Nanobody variants against a bacterial nucleotidyltransferase domain protein

The target is a bacterial polymerase beta nucleotidyltransferase domain-containing protein, and the sequence used here may be a single domain of it. Its binding site spans strands, loops and helices, with a cluster of aspartates alongside patches of aromatic and aliphatic side chains.

Target sequence: MISVSEGQLKIILDIIREFVPHCEVRAFGSRYKWTAKVYSDLDLSIEGEDKLDWTLMENIQEAFQESDLPFRVDILDWNAISPEFKKVIEQGYEVIYTA

Starting nanobody (VHH) sequence: EVQLLESGGGEVQPGGSLRLSCAASGFTISSYLMSWYRQAPGKQREWVSTILRRGSTFYAESVKGRFTISRDNAKNTLYLQMSSLRAEDTAVYYCAAENPWKYPDSEVGDDGEDYWGQGTLVTVKP

A model of the two together, with the target as the first chain:
Amino acid sequence: MISVSEGQLKIILDIIREFVPHCEVRAFGSRYKWTAKVYSDLDLSIEGEDKLDWTLMENIQEAFQESDLPFRVDILDWNAISPEFKKVIEQGYEVIYTA
Amino acid sequence: EVQLLESGGGEVQPGGSLRLSCAASGFTISSYLMSWYRQAPGKQREWVSTILRRGSTFYAESVKGRFTISRDNAKNTLYLQMSSLRAEDTAVYYCAAENPWKYPDSEVGDDGEDYWGQGTLVTVKP
Repeated sequence: MISVSEGQLKIILDIIREFVPHCEVRAFGSRYKWTAKVYSDLDLSIEGEDKLDWTLMENIQEAFQESDLPFRVDILDWNAISPEFKKVIEQGYEVIYTA
Repeated sequence: EVQLLESGGGEVQPGGSLRLSCAASGFTISSYLMSWYRQAPGKQREWVSTILRRGSTFYAESVKGRFTISRDNAKNTLYLQMSSLRAEDTAVYYCAAENPWKYPDSEVGDDGEDYWGQGTLVTVKP
């Protein structure tokens, strides 16, 4: 379970379901490891069948920015990042959404 | 033309500090994942740190607590503040840019997903 409140998780999942209901979404970084400070970012990896449209990704980012979440949400496309950074994520994550 | 130009390397005593800079031209660093890597002589290149588009930072365990990645979007420049330097930090340090997402089926700007600098040498004296 990631380090967010029940209400915060609902906001996150509502945005995910609206924009990327067919993707697998993984949380990693400080909120996964329970080392988060109050304002620590939430880091999400979004994996579709193929690379996601950059306009879709920008719209998701904007939805998180406009939400009531008290922290920033950083998103990335699993299919666009380097193998090296994939290894960083693979060291610790939680699947928070799957289609 | 895309360029990443590292600077700020040099010789330093153990426990010392250095700040590396990576000036980018030809693209906007805030649109990329920006990373530092290093390679000691005769060793494989290793990942050091990454900053995401929205500012989340990640560090290799060997540097966590001693190194800080940051960027200045107005100057289009990535930084690595290194402190408590040790002999094992001696390496050539490279700046790299990676796309966090790409437009599907786009052919524009897809000649390489990563951009790399030529490196700057950091030597921590024994």

All structures and binding outcomes described here are computed predictions, and none comes from an experiment. Residues are numbered sequentially along each chain, without an antibody numbering scheme.

In the starting model, the binder's CDR2 lies against target Asp41, Asp43 and Asp74 and the rings of target Phe28 and Phe85. CDR3 covers the region around target Trp54 and Met57, while CDR1 and the framework meet the helix carrying target Glu84, Phe85 and Val88. Each variant is made from, and compared with, the parent sequence, meaning the best design up to that point.

1. S56A is inferior by the score to the starting design, which remains the parent sequence. Binder Ser56, in CDR2, hydrogen bonds to target Asp41, Asp43 and Asp74. Alanine is similarly small but has no hydroxyl, and the variant has no reliably predicted binding position. This suggests that the aspartate cluster needs a hydrogen bond donor here.

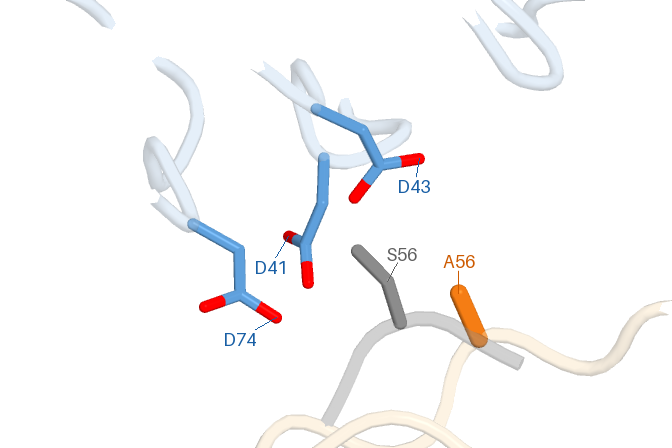
S56A beside target Asp41, Asp43 and Asp74, with the old side chain in gray, the new one in orange and target residues in blue. These views use one predicted model apiece and draw its polar contacts as dashes; the discussion ignores those that don't recur across predictions.

2. W101R also scores as inferior and is dropped. In CDR3, binder Trp101 rests against target Trp54, Met57, Glu58, Ile75 and Leu76. Arginine could in principle pair with the glutamate, but the modelled complex becomes uncertain. A flexible, charged side chain is probably a poor substitute for a broad ring on this largely hydrophobic surface.

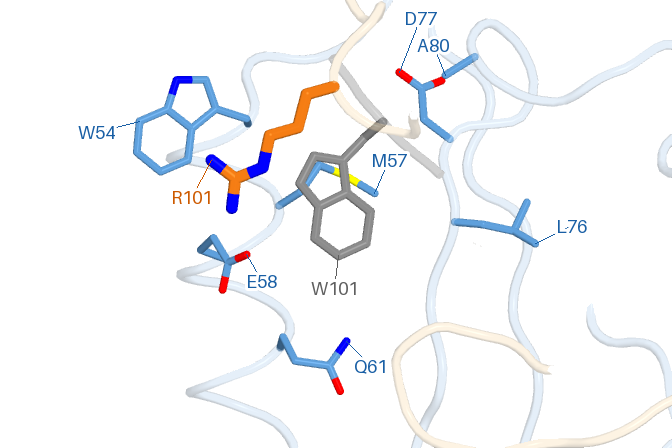
W101R laid onto the earlier design's pose, near target Trp54, Met57, Glu58 and Leu76.

3. F58Y is far superior by the score and becomes the parent sequence. Binder Phe58, in CDR2, sits against target Phe28, Gly29, Asp43 and Phe85. Tyrosine keeps all of that packing and adds a hydrogen bond to Asp43, so the likely benefit is a polar partner for a carboxylate that already borders the ring. Hydrogen bonds also appear elsewhere, from binder Arg54 to target Gln65 and between the backbones of binder Gly112 and target Ala80.

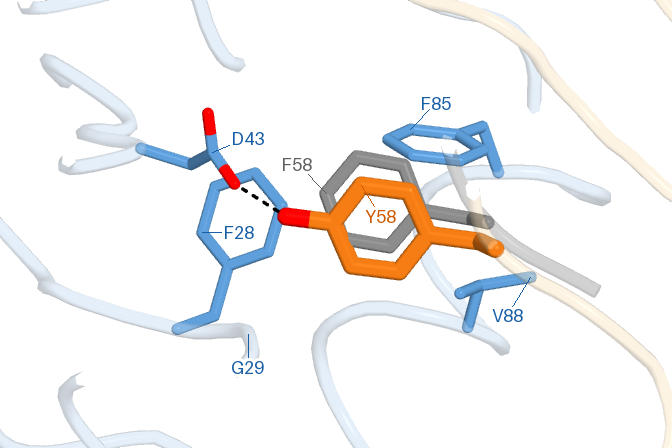
F58Y among target Phe28, Gly29, Asp43, Phe85 and Val88.

4. Against this new parent sequence, Y58R scores as far inferior, so the binder keeps Tyr58. The mutation removes the ring that meets target Phe28, Gly29 and Phe85, together with the hydroxyl that reaches Asp43, and no dependable docking results. A charge complementary to the aspartate apparently cannot make up for the lost aromatic packing.

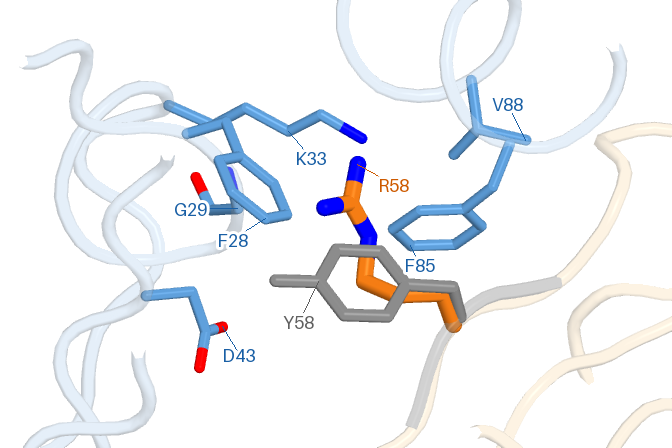
Y58R superimposed on the earlier design's pose, with target Phe28, Gly29, Lys33, Asp43 and Phe85.

5. S56R is far inferior by the score and is not kept. In the parent sequence, binder Ser56 hydrogen bonds to target Asp41 and Asp43, whereas the arginine variant cannot be placed with confidence. Since alanine also loses ground, the position seems to need a side chain that is both small and polar. Arginine is probably too long, however acidic its surroundings.

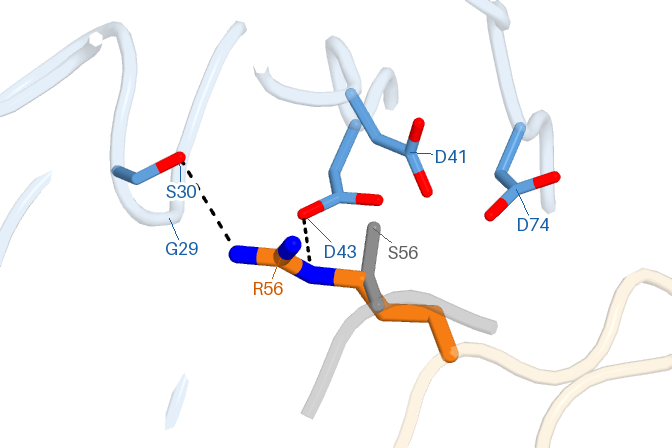
S56R with target Gly29, Ser30, Asp41, Asp43 and Asp74.

6. L33I, in CDR1, proves far inferior by the score, and leucine stays. Binder Leu33 only grazes target Ile81 and Phe85, yet its isomer leaves the binding geometry unresolved. Such light contacts do not explain so large a loss. Branching closer to the backbone may disturb neighboring binder residues, but that is conjecture.

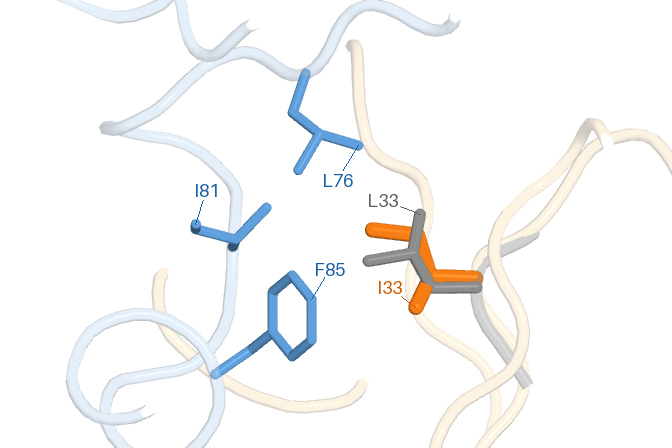
L33I near target Leu76, Ile81 and Phe85.

7. By the score, T50V is far inferior and is set aside. Binder Thr50, in CDR2, touches target Phe85, and the similarly shaped valine does too. The differences lie elsewhere: binder Glu98 loses its hydrogen bonds to target Ser82, and binder Tyr37 leaves target Glu84. New contacts, from binder Trp47 to target Glu84 and between the backbones of binder Lys102 and target Trp54, do not compensate. The threonine hydroxyl may help organize this face of the nanobody.

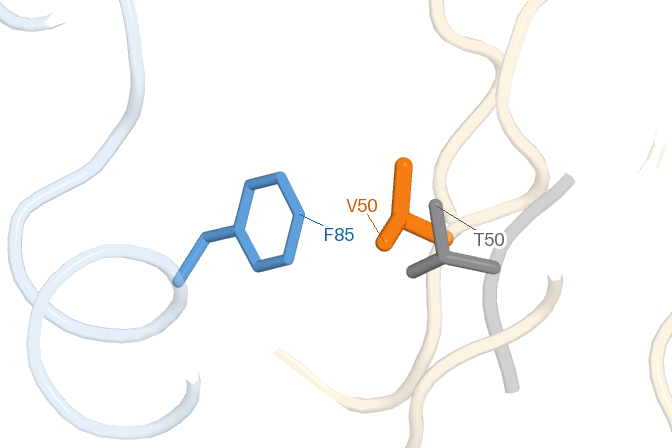
T50V next to target Phe85.

8. W101N scores as far inferior to the parent sequence, which stands. Binder Trp101 covers target Trp54, Met57, Glu58 and Ile75, and with asparagine there is no trustworthy model of the complex. A short, polar amide presumably neither spans this patch nor buries its nonpolar surface.

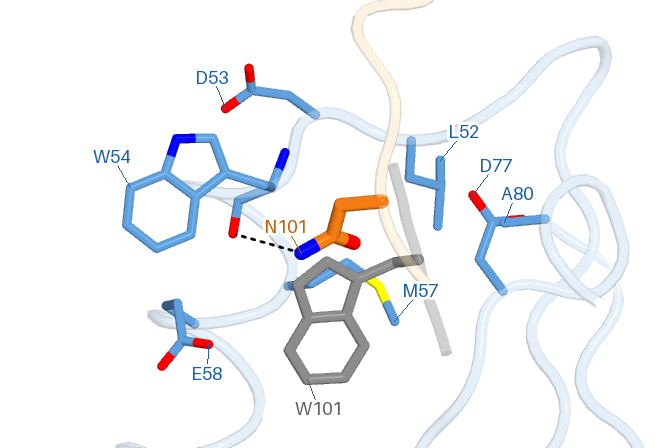
W101N with nearby target residues including Trp54, Met57, Glu58 and Asp77.

9. W101K is likewise far inferior by the score and is discarded. Lysine replaces the same indole contacts with target Trp54, Met57, Glu58 and Ile75, and again the binder's placement is uncertain. It has more reach than asparagine but offers no flat face. Taken with the arginine variant, this suggests that a positive charge near target Glu58 is worth less than ring packing.

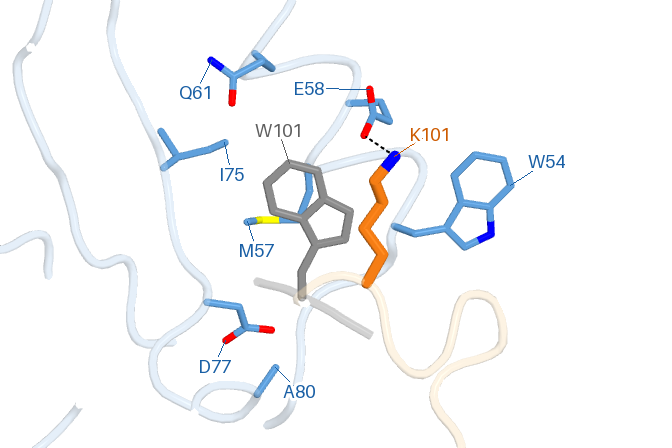
W101K facing target Trp54, Met57, Glu58, Gln61 and Ile75.

10. D114Q is superior by the score and is carried forward with F58Y. Binder Asp114, in CDR3, holds a negative charge close to target Glu84. Glutamine is neutral while still polar, and it settles against target Ser82, so relief of charge repulsion is a plausible cause. Elsewhere in the loop, binder Asp111 gains contact with target Ala80, and binder Tyr103 loses contact with target Trp54.

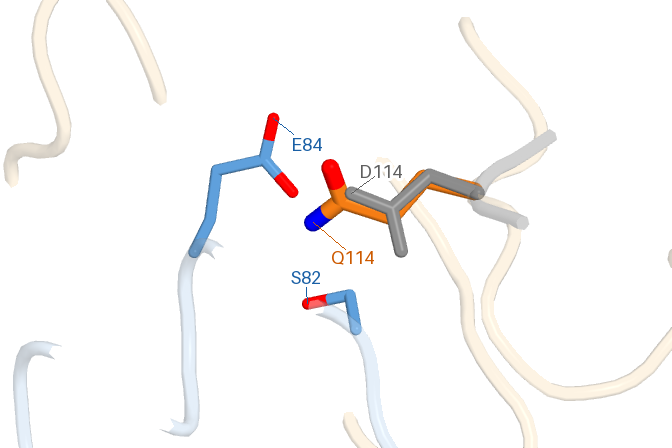
D114Q beside target Ser82 and Glu84.

11. W101Y comes out about level by the score, so the parent sequence retains tryptophan. Tyrosine preserves the packing with target Trp54 and Met57, exchanges Ile75 for Asp77, and hydrogen bonds to Glu58. Binder Tyr103 regains target Trp54, while binder Arg54 loses its bond to target Gln65 and binder Lys102 parts from target Lys51. Set against arginine, asparagine and lysine, this result points to a large aromatic ring as the important feature.

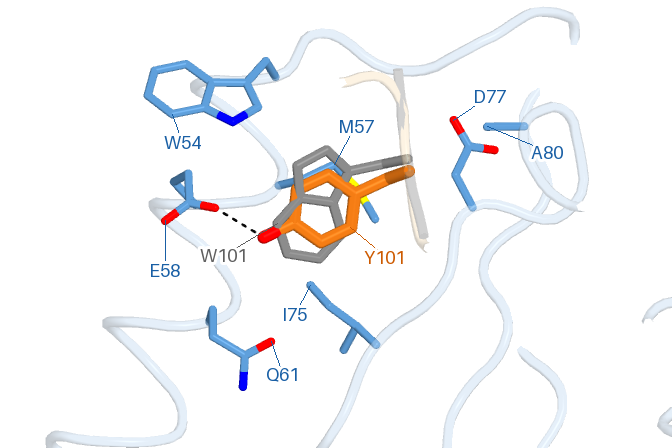
W101Y among target Trp54, Met57, Glu58, Ile75 and Asp77.

12. With L52G, the variant is far inferior by the score and goes no further. Binder Leu52, in CDR2, nestles among target Phe28, Asp43, Asp74 and Phe85. Glycine removes the side chain altogether, and the prediction no longer settles on a bound arrangement. An empty space at the interface and a more flexible CDR2 could both contribute.

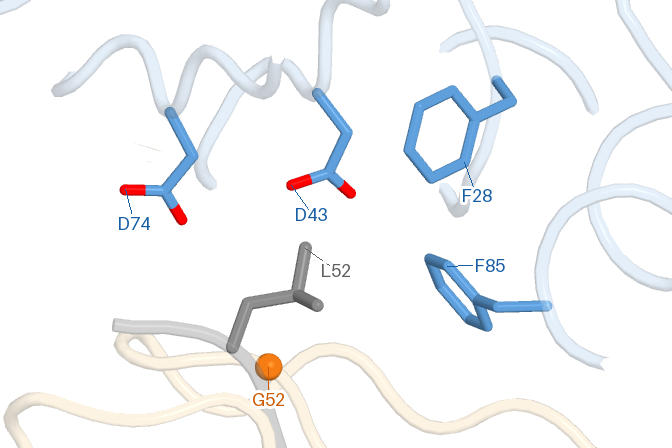
L52G with target Phe28, Asp43, Asp74 and Phe85.

13. K102R leaves the score essentially unchanged and is not adopted. Binder Lys102, in CDR3, lies against target Lys51, while arginine only brushes target Leu52, Trp54 and Ala80. Neither forms a salt bridge with the target, which fits a peripheral position where either long, basic side chain will do.

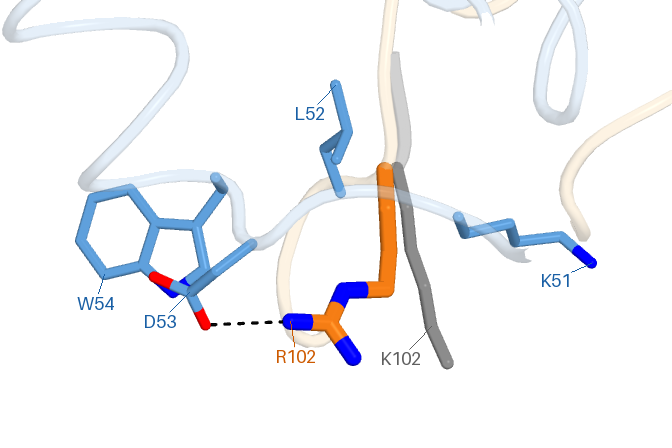
K102R near target Lys51, Leu52, Asp53 and Trp54.

14. G112L is inferior by the score, so glycine is retained. The backbone of binder Gly112, in CDR3, hydrogen bonds to that of target Ala80. Leucine loses this bond and finds no lasting contact of its own. The adjacent binder Asp111 also loses its salt bridge to target Lys51 and its packing with Lys51 and Ala80. Glycine may allow a loop shape or a close approach that a side chain prevents.

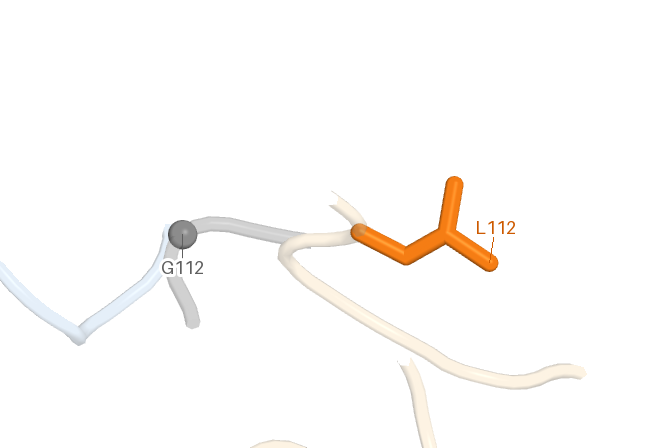
G112L with the old binder laid onto the new pose and no target residue close enough to draw.

15. R54F scores as superior and joins F58Y/D114Q in the parent sequence. Binder Arg54, in CDR2, contacts target Gln61 and Asp74 and hydrogen bonds to Gln65. Phenylalanine instead lies along target Arg72, Val73 and Asp74, keeping the backbone hydrogen bond to Asp74. That aspartate gains a salt bridge with binder Arg53 and loses contact with binder Leu52. The improvement may come from the ring's packing, the new charge pair, or both.

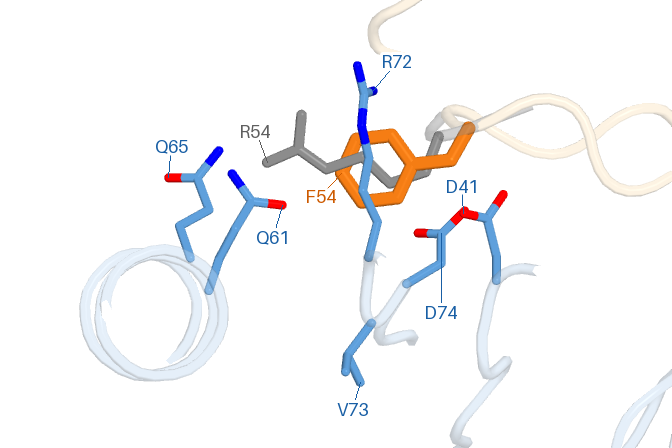
R54F with target Gln61, Gln65, Arg72, Val73 and Asp74.

16. G112Y is far inferior by the score to the updated parent sequence and is rejected. Tyrosine does reach the target, at Ile81, Ser82 and Pro83, but the backbone bond to Ala80 disappears. Binder Asp111 trades its salt bridge with target Lys51 for a backbone hydrogen bond, binder Gln114 leaves target Ser82, and binder Phe54 loses its backbone bond to target Asp74. As with leucine, bulk here seems to displace the loop, at a cost the added packing does not repay.

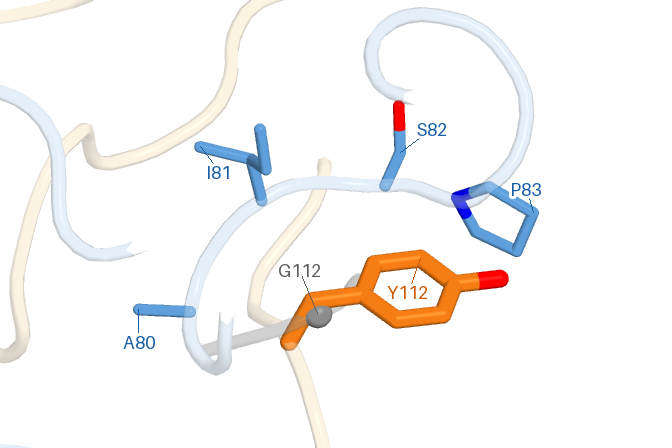
G112Y alongside target Ala80, Ile81, Ser82 and Pro83.

17. L52W scores as far inferior, leaving the parent sequence as it is. Binder Leu52 now contacts target Phe28, Asp43 and Phe85, and tryptophan yields no convincing bound model. The indole is probably too large for the space. Because glycine also fares badly, the position appears to call for a closely fitting side chain of intermediate size.

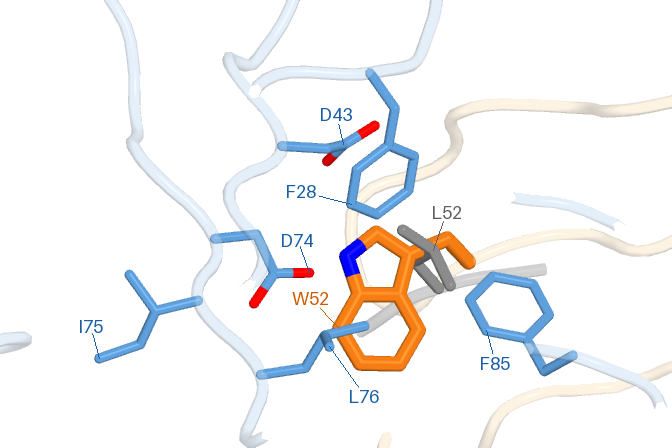
L52W among target Phe28, Asp43, Asp74, Leu76 and Phe85.

The best design overall is R54F/F58Y/D114Q. It is far superior to the starting nanobody by the score, and its interface is predicted with confidence.

Final sequence: EVQLLESGGGEVQPGGSLRLSCAASGFTISSYLMSWYRQAPGKQREWVSTILRFGSTYYAESVKGRFTISRDNAKNTLYLQMSSLRAEDTAVYYCAAENPWKYPDSEVGDDGEQYWGQGTLVTVKP

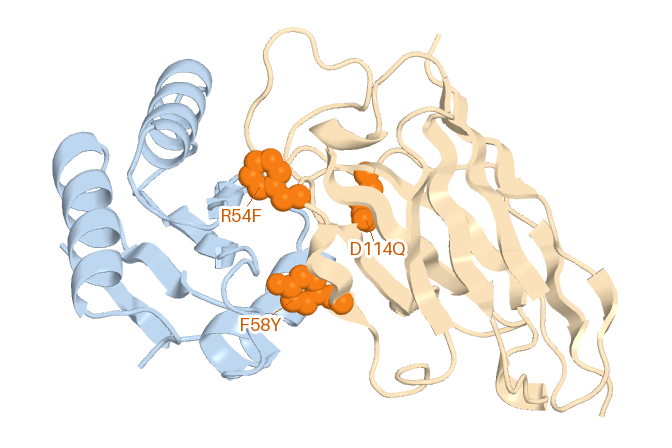
The whole final complex, with the target in pale blue, the binder in pale orange and the R54F/F58Y/D114Q side chains as orange spheres.

The predictions favor a binder whose CDR2 combines close packing with hydrogen bonds to the target's aspartates. Binder Tyr58 does both, resting on target Phe28 and Phe85 while bonding to Asp43. Binder position 56 suits a small donor such as serine, and position 52 a medium hydrophobic residue such as leucine. At binder position 54, phenylalanine along target Arg72 to Asp74 is preferred to arginine, with binder Arg53 supplying the salt bridge to Asp74. Binder Leu33 and Thr50, both against target Phe85, are best left alone, since even the conservative replacements tried are predicted to be very costly.

In CDR3, the models favor tryptophan or tyrosine at position 101 to cover target Trp54 and Met57. They also favor glycine at binder position 112, where the backbone meets target Ala80 and the neighboring binder Asp111 pairs with target Lys51. Neutral glutamine suits binder position 114, and position 102 accepts lysine or arginine. On the binder, the predictions argue against a negative charge beside target Glu84, bulk at position 112, a much larger or smaller residue at 52, and a nonaromatic polar residue at 101. Although the site is acidic, they also disfavor basic side chains at binder positions 56, 58 and 101, where fit appears to matter more than opposite charge.